A minibinder for a VRR-NUC domain-containing protein

The target was a VRR-NUC domain-containing protein.

Target sequence: MRTEKDIENYLKKKTKGLCLKFTSPGTIGVPDRIVVMNTGTFFVEVKAPGKKPRPSQVAMHKKIKEAGQHVWVVDSYESVDMALKEMENWV

Starting binder, the first parent: SKEEITKELAKKLANAKNPAEVIELIAETADKHGLVPLIIGIASLMKIYLQIQAAGPGEKEKLKKKLEDEIRRILQ

Predicted starting complex, target first:
């Protein structure tokens, strides 16, 4: 069974662009990563396999989505591949 | 004063060396002033920052103004 760190490392490896750690200690629930590529800038929450975002993360994701942005939650190599494909084709 | 924050952040972002510094500056400013909307707006601010970096000299001033206006809109 893969760990959250394995999923994070796979995301970093497969990103065609920058996969930057995001830290904002004064703001609860911010996503773990920001992906910057030629199609845009995207928030990514990395979870261990089968784990869901915590309630504070869900609340923050909602605010981000309400502002017209998108947050991807990834918990498997397959979900990473799918998220990156969507980002690469983002209009 | 949100206007002071807007002008200071716009200057810092326009002079940021790379995308990592852009994210750090936005997070630092948001954290210092309790301005969660700046974090939510990272994607739009990053887009303008990258446009500034790709622009020729004649276009940079217009884009720097656009960056300041976007920060102001986010903080309204």
């Amino acid at each position: 069974m893969r760990t959250e760190k394995d999923i994070e490392n796979y995301l970093k490896k497969k990103t065609k662009g920058l996969c930057l750690k995001f830290t904002s200690p004064g703001t609860i629930g911010v996503p773990d990563r920001i992906v910057v590529m030629n199609t845009g800038t995207f928030f990514v929450e990395v979870k261990a396999p089968g784990k869901k975002p915590r309630p504070s993360q869900v609340a923050m994701h909602k605010k981000i989505k309400e502002a017209g942005q998108h947050v991807w939650v990834v918990d498997s190599y397959e979900s990473v591949d799918m998220a990156l494909k969507e980002m690469e084709n983002w209009v | 004063s949100k206007e002071e924050i807007t002008k200071e952040l716009a200057k810092k972002l326009a002079n940021a060396k790379n995308p990592a510094e852009v994210i750090e500056l936005i997070a630092e400013t948001a954290d210092k002033h309790g301005l969660v909307p700046l974090i939510i707006g990272i994607a739009s601010l990053m887009k303008i920052y990258l446009q500034i970096q790709a622009a020729g000299p004649g276009e940079k001033e217009k884009l720097k103004k656009k960056l300041e206006d976007e920060i102001r809109r986010i903080l309204q």

Every structure and binding outcome here came from prediction, not measurement.

The first mutant carried A27I, in the binder's second helix, where Ala27 grazed target Phe22, Thr23 and Ser24. Predicted binding dropped sharply. Ile27 packed against those residues, but binder Ile39 lost target Thr27 and Val30, suggesting that the added bulk propped the interface open.

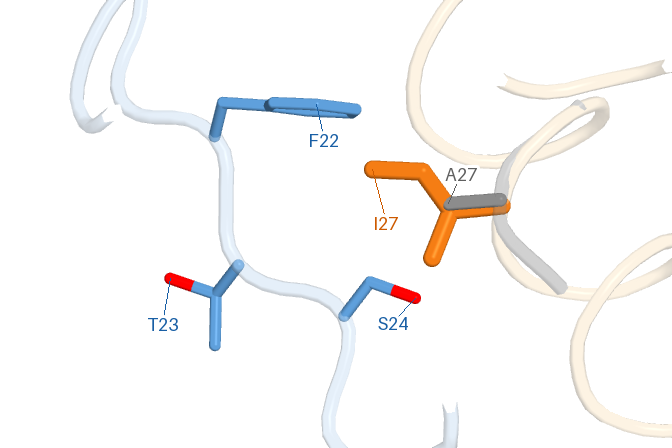
A27I beside target Phe22, Thr23 and Ser24, with the old side chain gray, the new one orange and target residues blue. Each close-up shows one of several predicted models, with close polar atoms joined by dashes; the text goes by what most predictions agree on, which may be fewer bonds.

I42L and A43L were evaluated together in the third helix, where binder Ile42 rested on target Phe22, Ile34 and Phe43, and binder Ala43 on target Thr41. The prediction was strongly unfavorable. No reliable bound arrangement emerged; crowding was plausible, but neither mutation could be blamed alone.

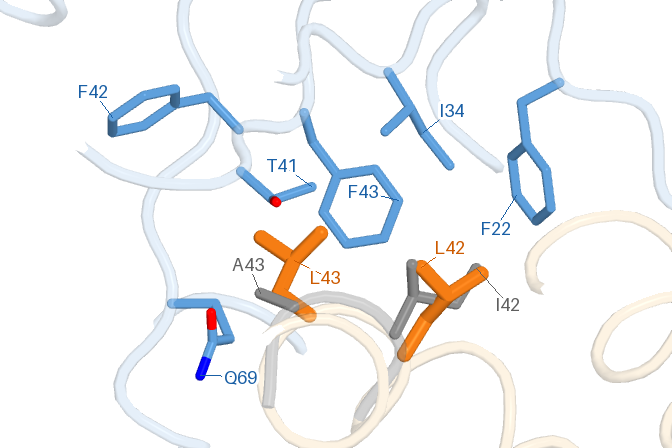
I42L and A43L with target Phe22, Ile34, Thr41 and Phe43.

I23W replaced a second-helix isoleucine lying against target Leu20, Phe22 and Ile34. In short, much worse binding was expected. The mutant could not be placed with confidence, perhaps because tryptophan was too large for this hydrophobic patch.

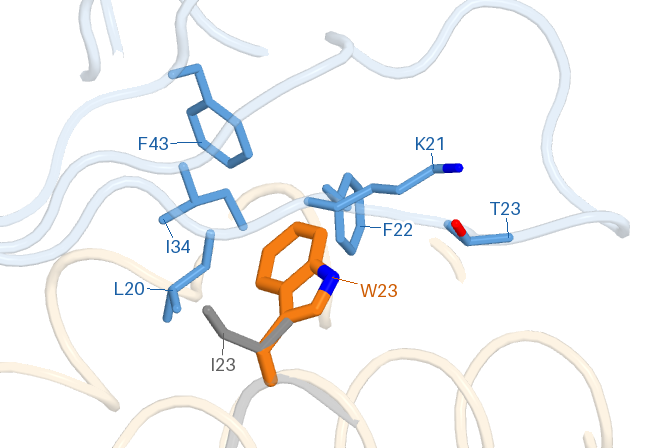
I23W laid onto the parent's pose, near target Leu20, Phe22 and Ile34.

Binder Leu50, in the third helix, only brushed target Val36. Introducing L50H greatly lowered predicted affinity. Histidine kept that light touch, while binder Ile39 lost target Val30. These small changes did not explain so large a drop.

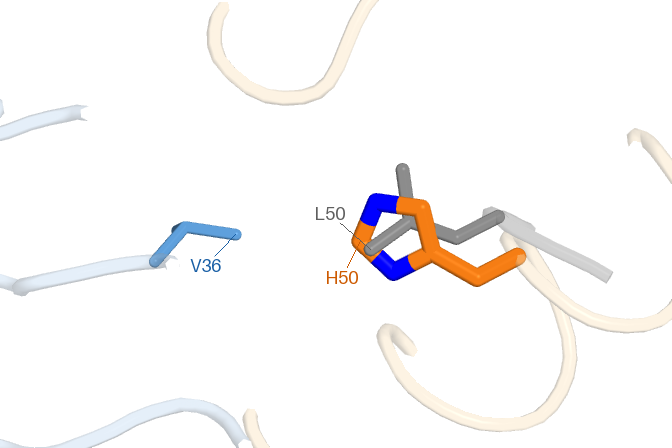
L50H beside target Val36.

D31M replaced a second-helix aspartate that hydrogen-bonded to the backbone of target Gly26. Placed in the parent, it shifted modelled binding far downward. Methionine lay against target Ser24 and Pro25, but this packing apparently could not compensate for the missing hydrogen bond.

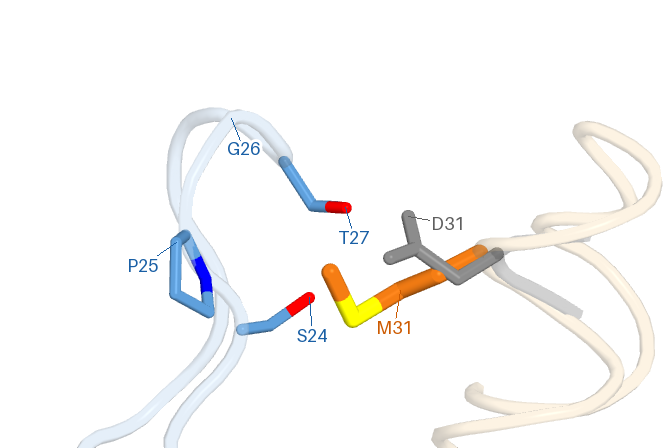
D31M with target Ser24, Pro25, Gly26 and Thr27.

I23F put an aromatic ring where isoleucine met target Leu20, Phe22 and Ile34. Judged against the parent, the effect was a reduction in computed binding. The ring kept those partners and added target Lys21, but binder Ile39 lost target Thr27. Accommodating the ring may have displaced the neighboring helix.

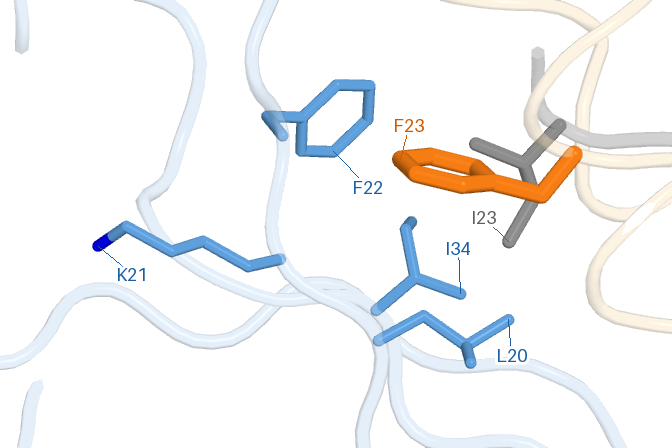
I23F with target Leu20, Lys21, Phe22 and Ile34.

M46T was tried in the third helix, where methionine leaned on target Val36 and Thr41. Binding fell steeply, per the model. There was no dependable pose to inspect, but short, branched threonine probably lacked methionine's reach, and it generally suits helices less well.

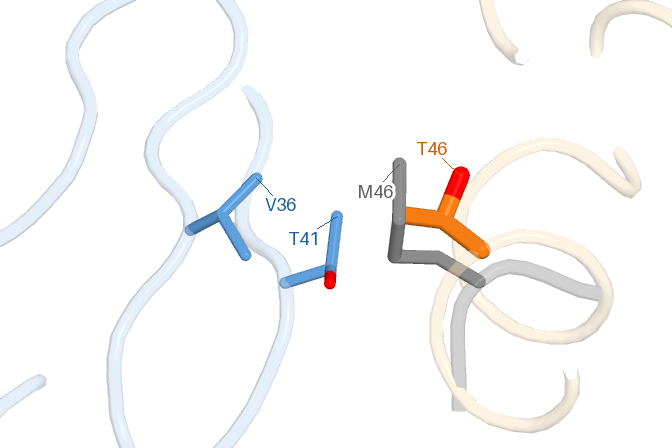
M46T beside target Val36 and Thr41.

The next mutant combined A43G and Q53K. Binder Ala43 had touched target Thr41, whereas binder Gln53 had no consistent partner on the target. The computed verdict was unfavorable. Gly43 only skimmed target Thr41 and Gln69, Lys53 made no stable contact, and binder Met46 lost target Thr41. Glycine's missing methyl group and flexibility offered a likely explanation, though the mutations were not separated.

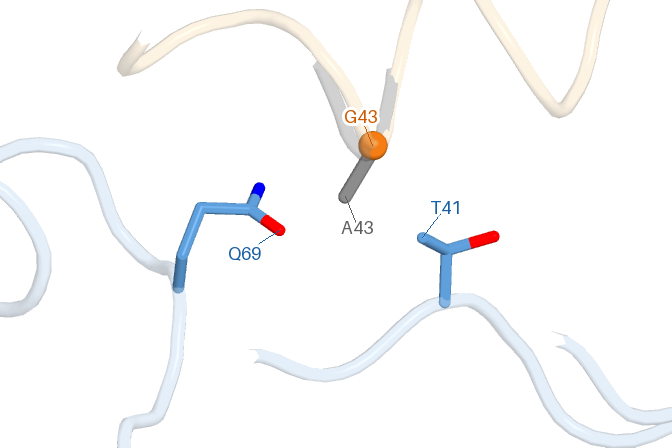
A43G beside target Thr41 and Gln69.

I23L exchanged the isoleucine facing target Leu20, Phe22 and Ile34 for its isomer. The forecast was better binding, and this mutant became the parent. Leucine kept the same partners, and binder Ala27 now settled against target Phe22. Moving the branch point away from the backbone probably allowed a closer fit without adding volume.

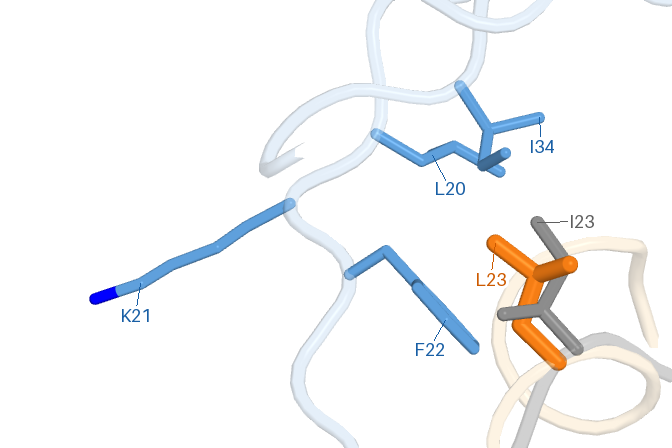
I23L with target Leu20, Phe22 and Ile34.

In the third helix, binder Ile39 spanned target Phe22, Thr27 and Val30. Introducing I39F severely reduced predicted affinity. The ring retained only target Phe22; binder Val36 also lost target Thr27 and Met60, and binder Ile42 lost target Ile34. A rigid ring seemed to fit poorly enough to lift its neighbors away.

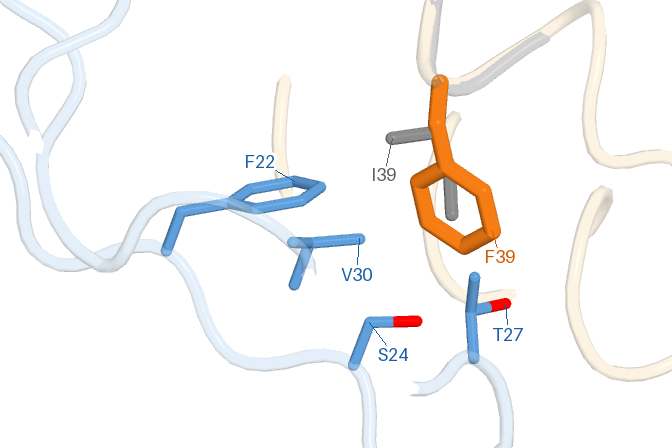
I39F with target Phe22, Ser24, Thr27 and Val30.

L23R replaced the leucine contacting target Leu20, Phe22 and Ile34. In the parent, it caused a large unfavorable shift in modelled binding. No trustworthy complex was obtained, plausibly because burying a charge among nonpolar side chains is costly.

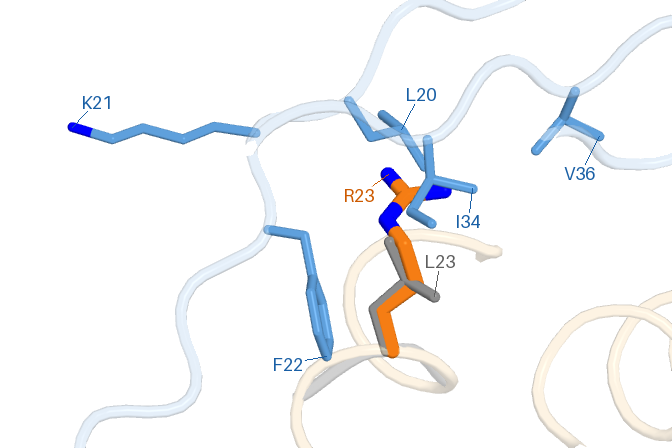
L23R laid onto the parent's pose, near target Leu20, Phe22 and Ile34.

L23Q put a neutral amide in place of that same leucine. Its predicted effect, relative to the parent, was a large reduction in binding. Glutamine held only target Phe22, which binder Ala27 no longer packed against. Roughly matching leucine's size was apparently insufficient without its hydrophobic character.

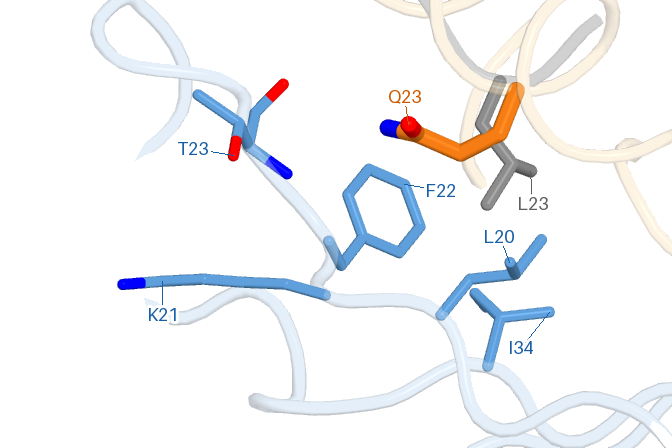
L23Q with target Leu20, Phe22 and Ile34.

V36M was tried in the third helix, where binder Val36 sat against target Thr27 and Met60. Modelled binding dropped. Methionine kept both and reached target Lys63, but binder Asp31 lost its hydrogen bond and packing with target Ser24, and binder Ile39 lost target Thr27. The longer reach seemed to cost more useful interactions nearby.

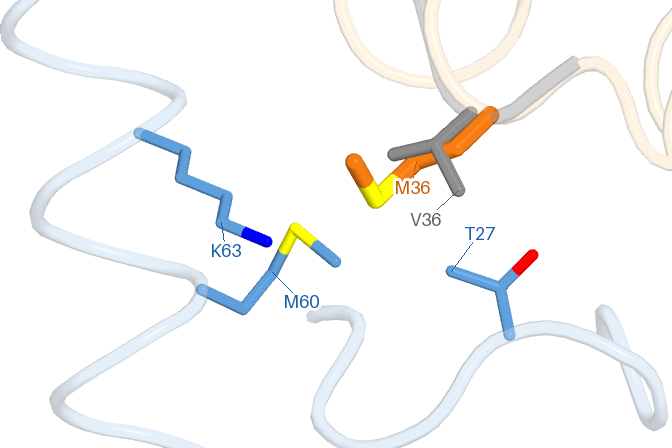
V36M with target Thr27, Met60 and Lys63.

A27L and A43L were assessed as a pair. Binder Ala27 had nestled against target Phe22 and Ser24, and binder Ala43 against target Thr41. The prediction was very unfavorable. The binder's placement was uncertain; either leucine might have overfilled its site, consistent with the earlier mutants containing A27I or A43L.

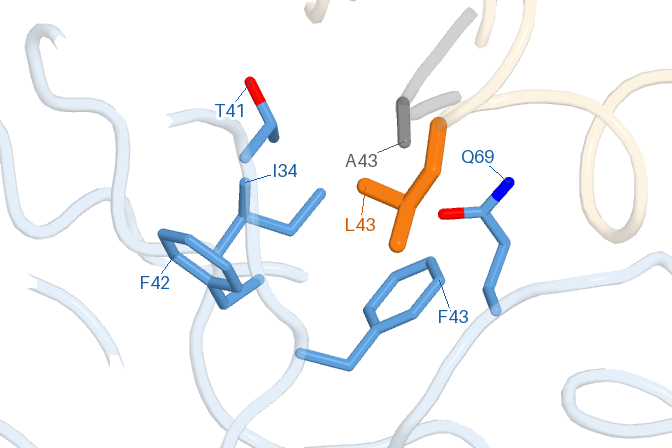
A43L with target Ile34, Thr41, Phe43 and Gln69.

A20W and M46H changed a second-helix alanine that lightly touched target Leu20 and the methionine resting on target Val36 and Thr41. The upshot was much weaker predicted binding. No convincing pose resulted. Tryptophan's bulk, histidine's polarity or both could have been responsible.

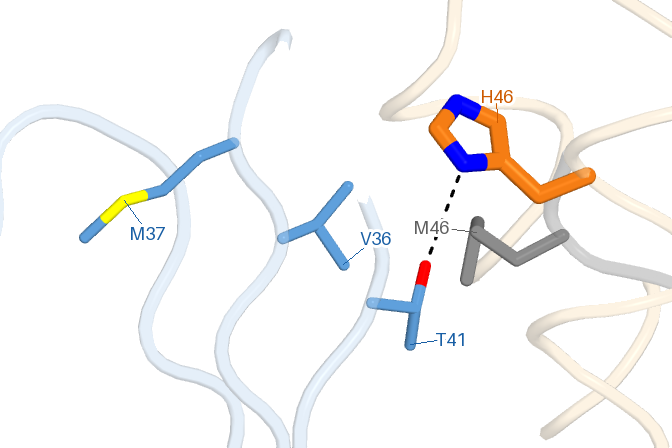
M46H beside target Val36, Met37 and Thr41.

Binder Ala30, in the second helix, had no persistent target contact, while binder Ala43 met target Thr41. Introducing A30S and A43P raised predicted affinity, and both joined I23L in the new parent. Ser30 grazed target Thr27, and Pro43 packed against target Thr41, Phe43 and Gln69. Binder Asp31 gained packing with target Gly26 and a hydrogen bond to target Thr27. Proline often disrupts helices, but here its compact ring may have filled a shallow space, while serine may have helped seat the target loop. Neither mutation was tested alone.

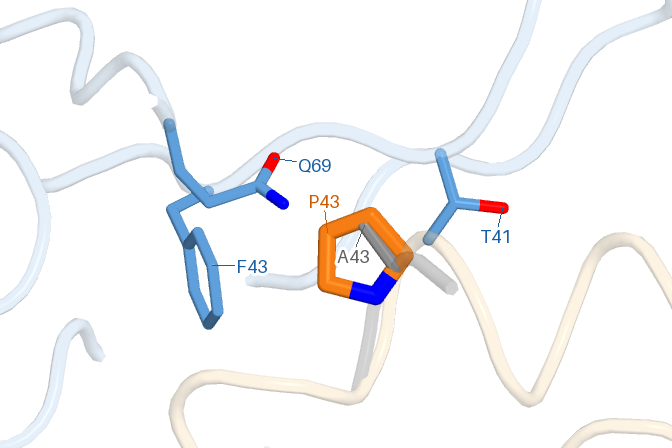
A43P with target Thr41, Phe43 and Gln69.

A20L and I40Q altered the alanine brushing target Leu20 and a third-helix isoleucine lying on target Lys63 and Ile64. Added to the parent, they shifted computed binding sharply for the worse. The complex could not be modelled reliably. Lost hydrophobic packing at binder position 40 or crowding at position 20 might have contributed.

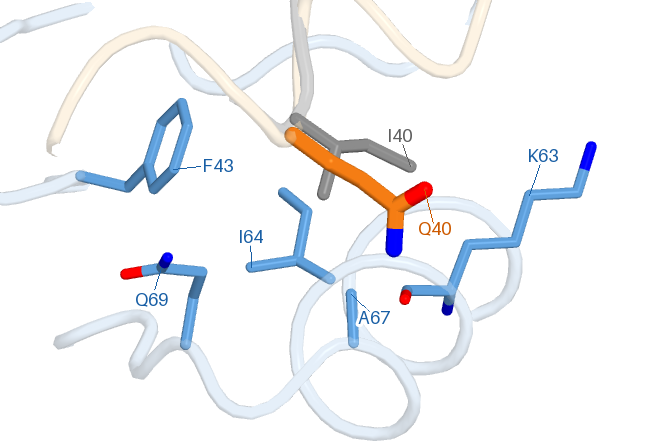
I40Q laid onto the parent's pose, near target Lys63, Ile64 and Ala67.

The best design overall carried I23L, A30S and A43P. Its interface was modelled with confidence, and it was predicted to bind far better than the starting binder.

Final sequence: SKEEITKELAKKLANAKNPAEVLELIAETSDKHGLVPLIIGIPSLMKIYLQIQAAGPGEKEKLKKKLEDEIRRILQ

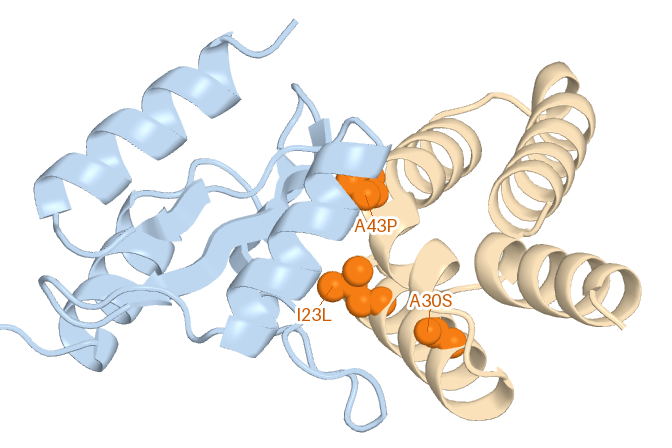
The final complex, with the target pale blue, the binder pale orange and side chains that differ from the start as orange spheres.

The predictions favored closely fitted, nonaromatic hydrophobic side chains on the target's strands and neighboring Phe22. Leucine served best among the residues tried at binder position 23, against target Leu20, Phe22 and Ile34. Binder Ile39 and Ile42 also gathered around target Phe22, and binder Met46 reached target Val36 and Thr41. Binder Val36 and Ile40 covered the target's helical Met60, Lys63 and Ile64.

They also favored compact residues where the chains approached closely, with alanine at binder position 27 and proline at 43, the latter alongside Ser30. Binder Asp31 supplied hydrogen bonds to the target loop at Ser24, Gly26 and Thr27. The models argued against aromatic rings at binder positions 23 and 39, extra bulk at 27 and 36, polar replacements at 23 and 46, and trading Asp31's hydrogen bonds for packing. Added local contact was not favored when it cost established contacts elsewhere.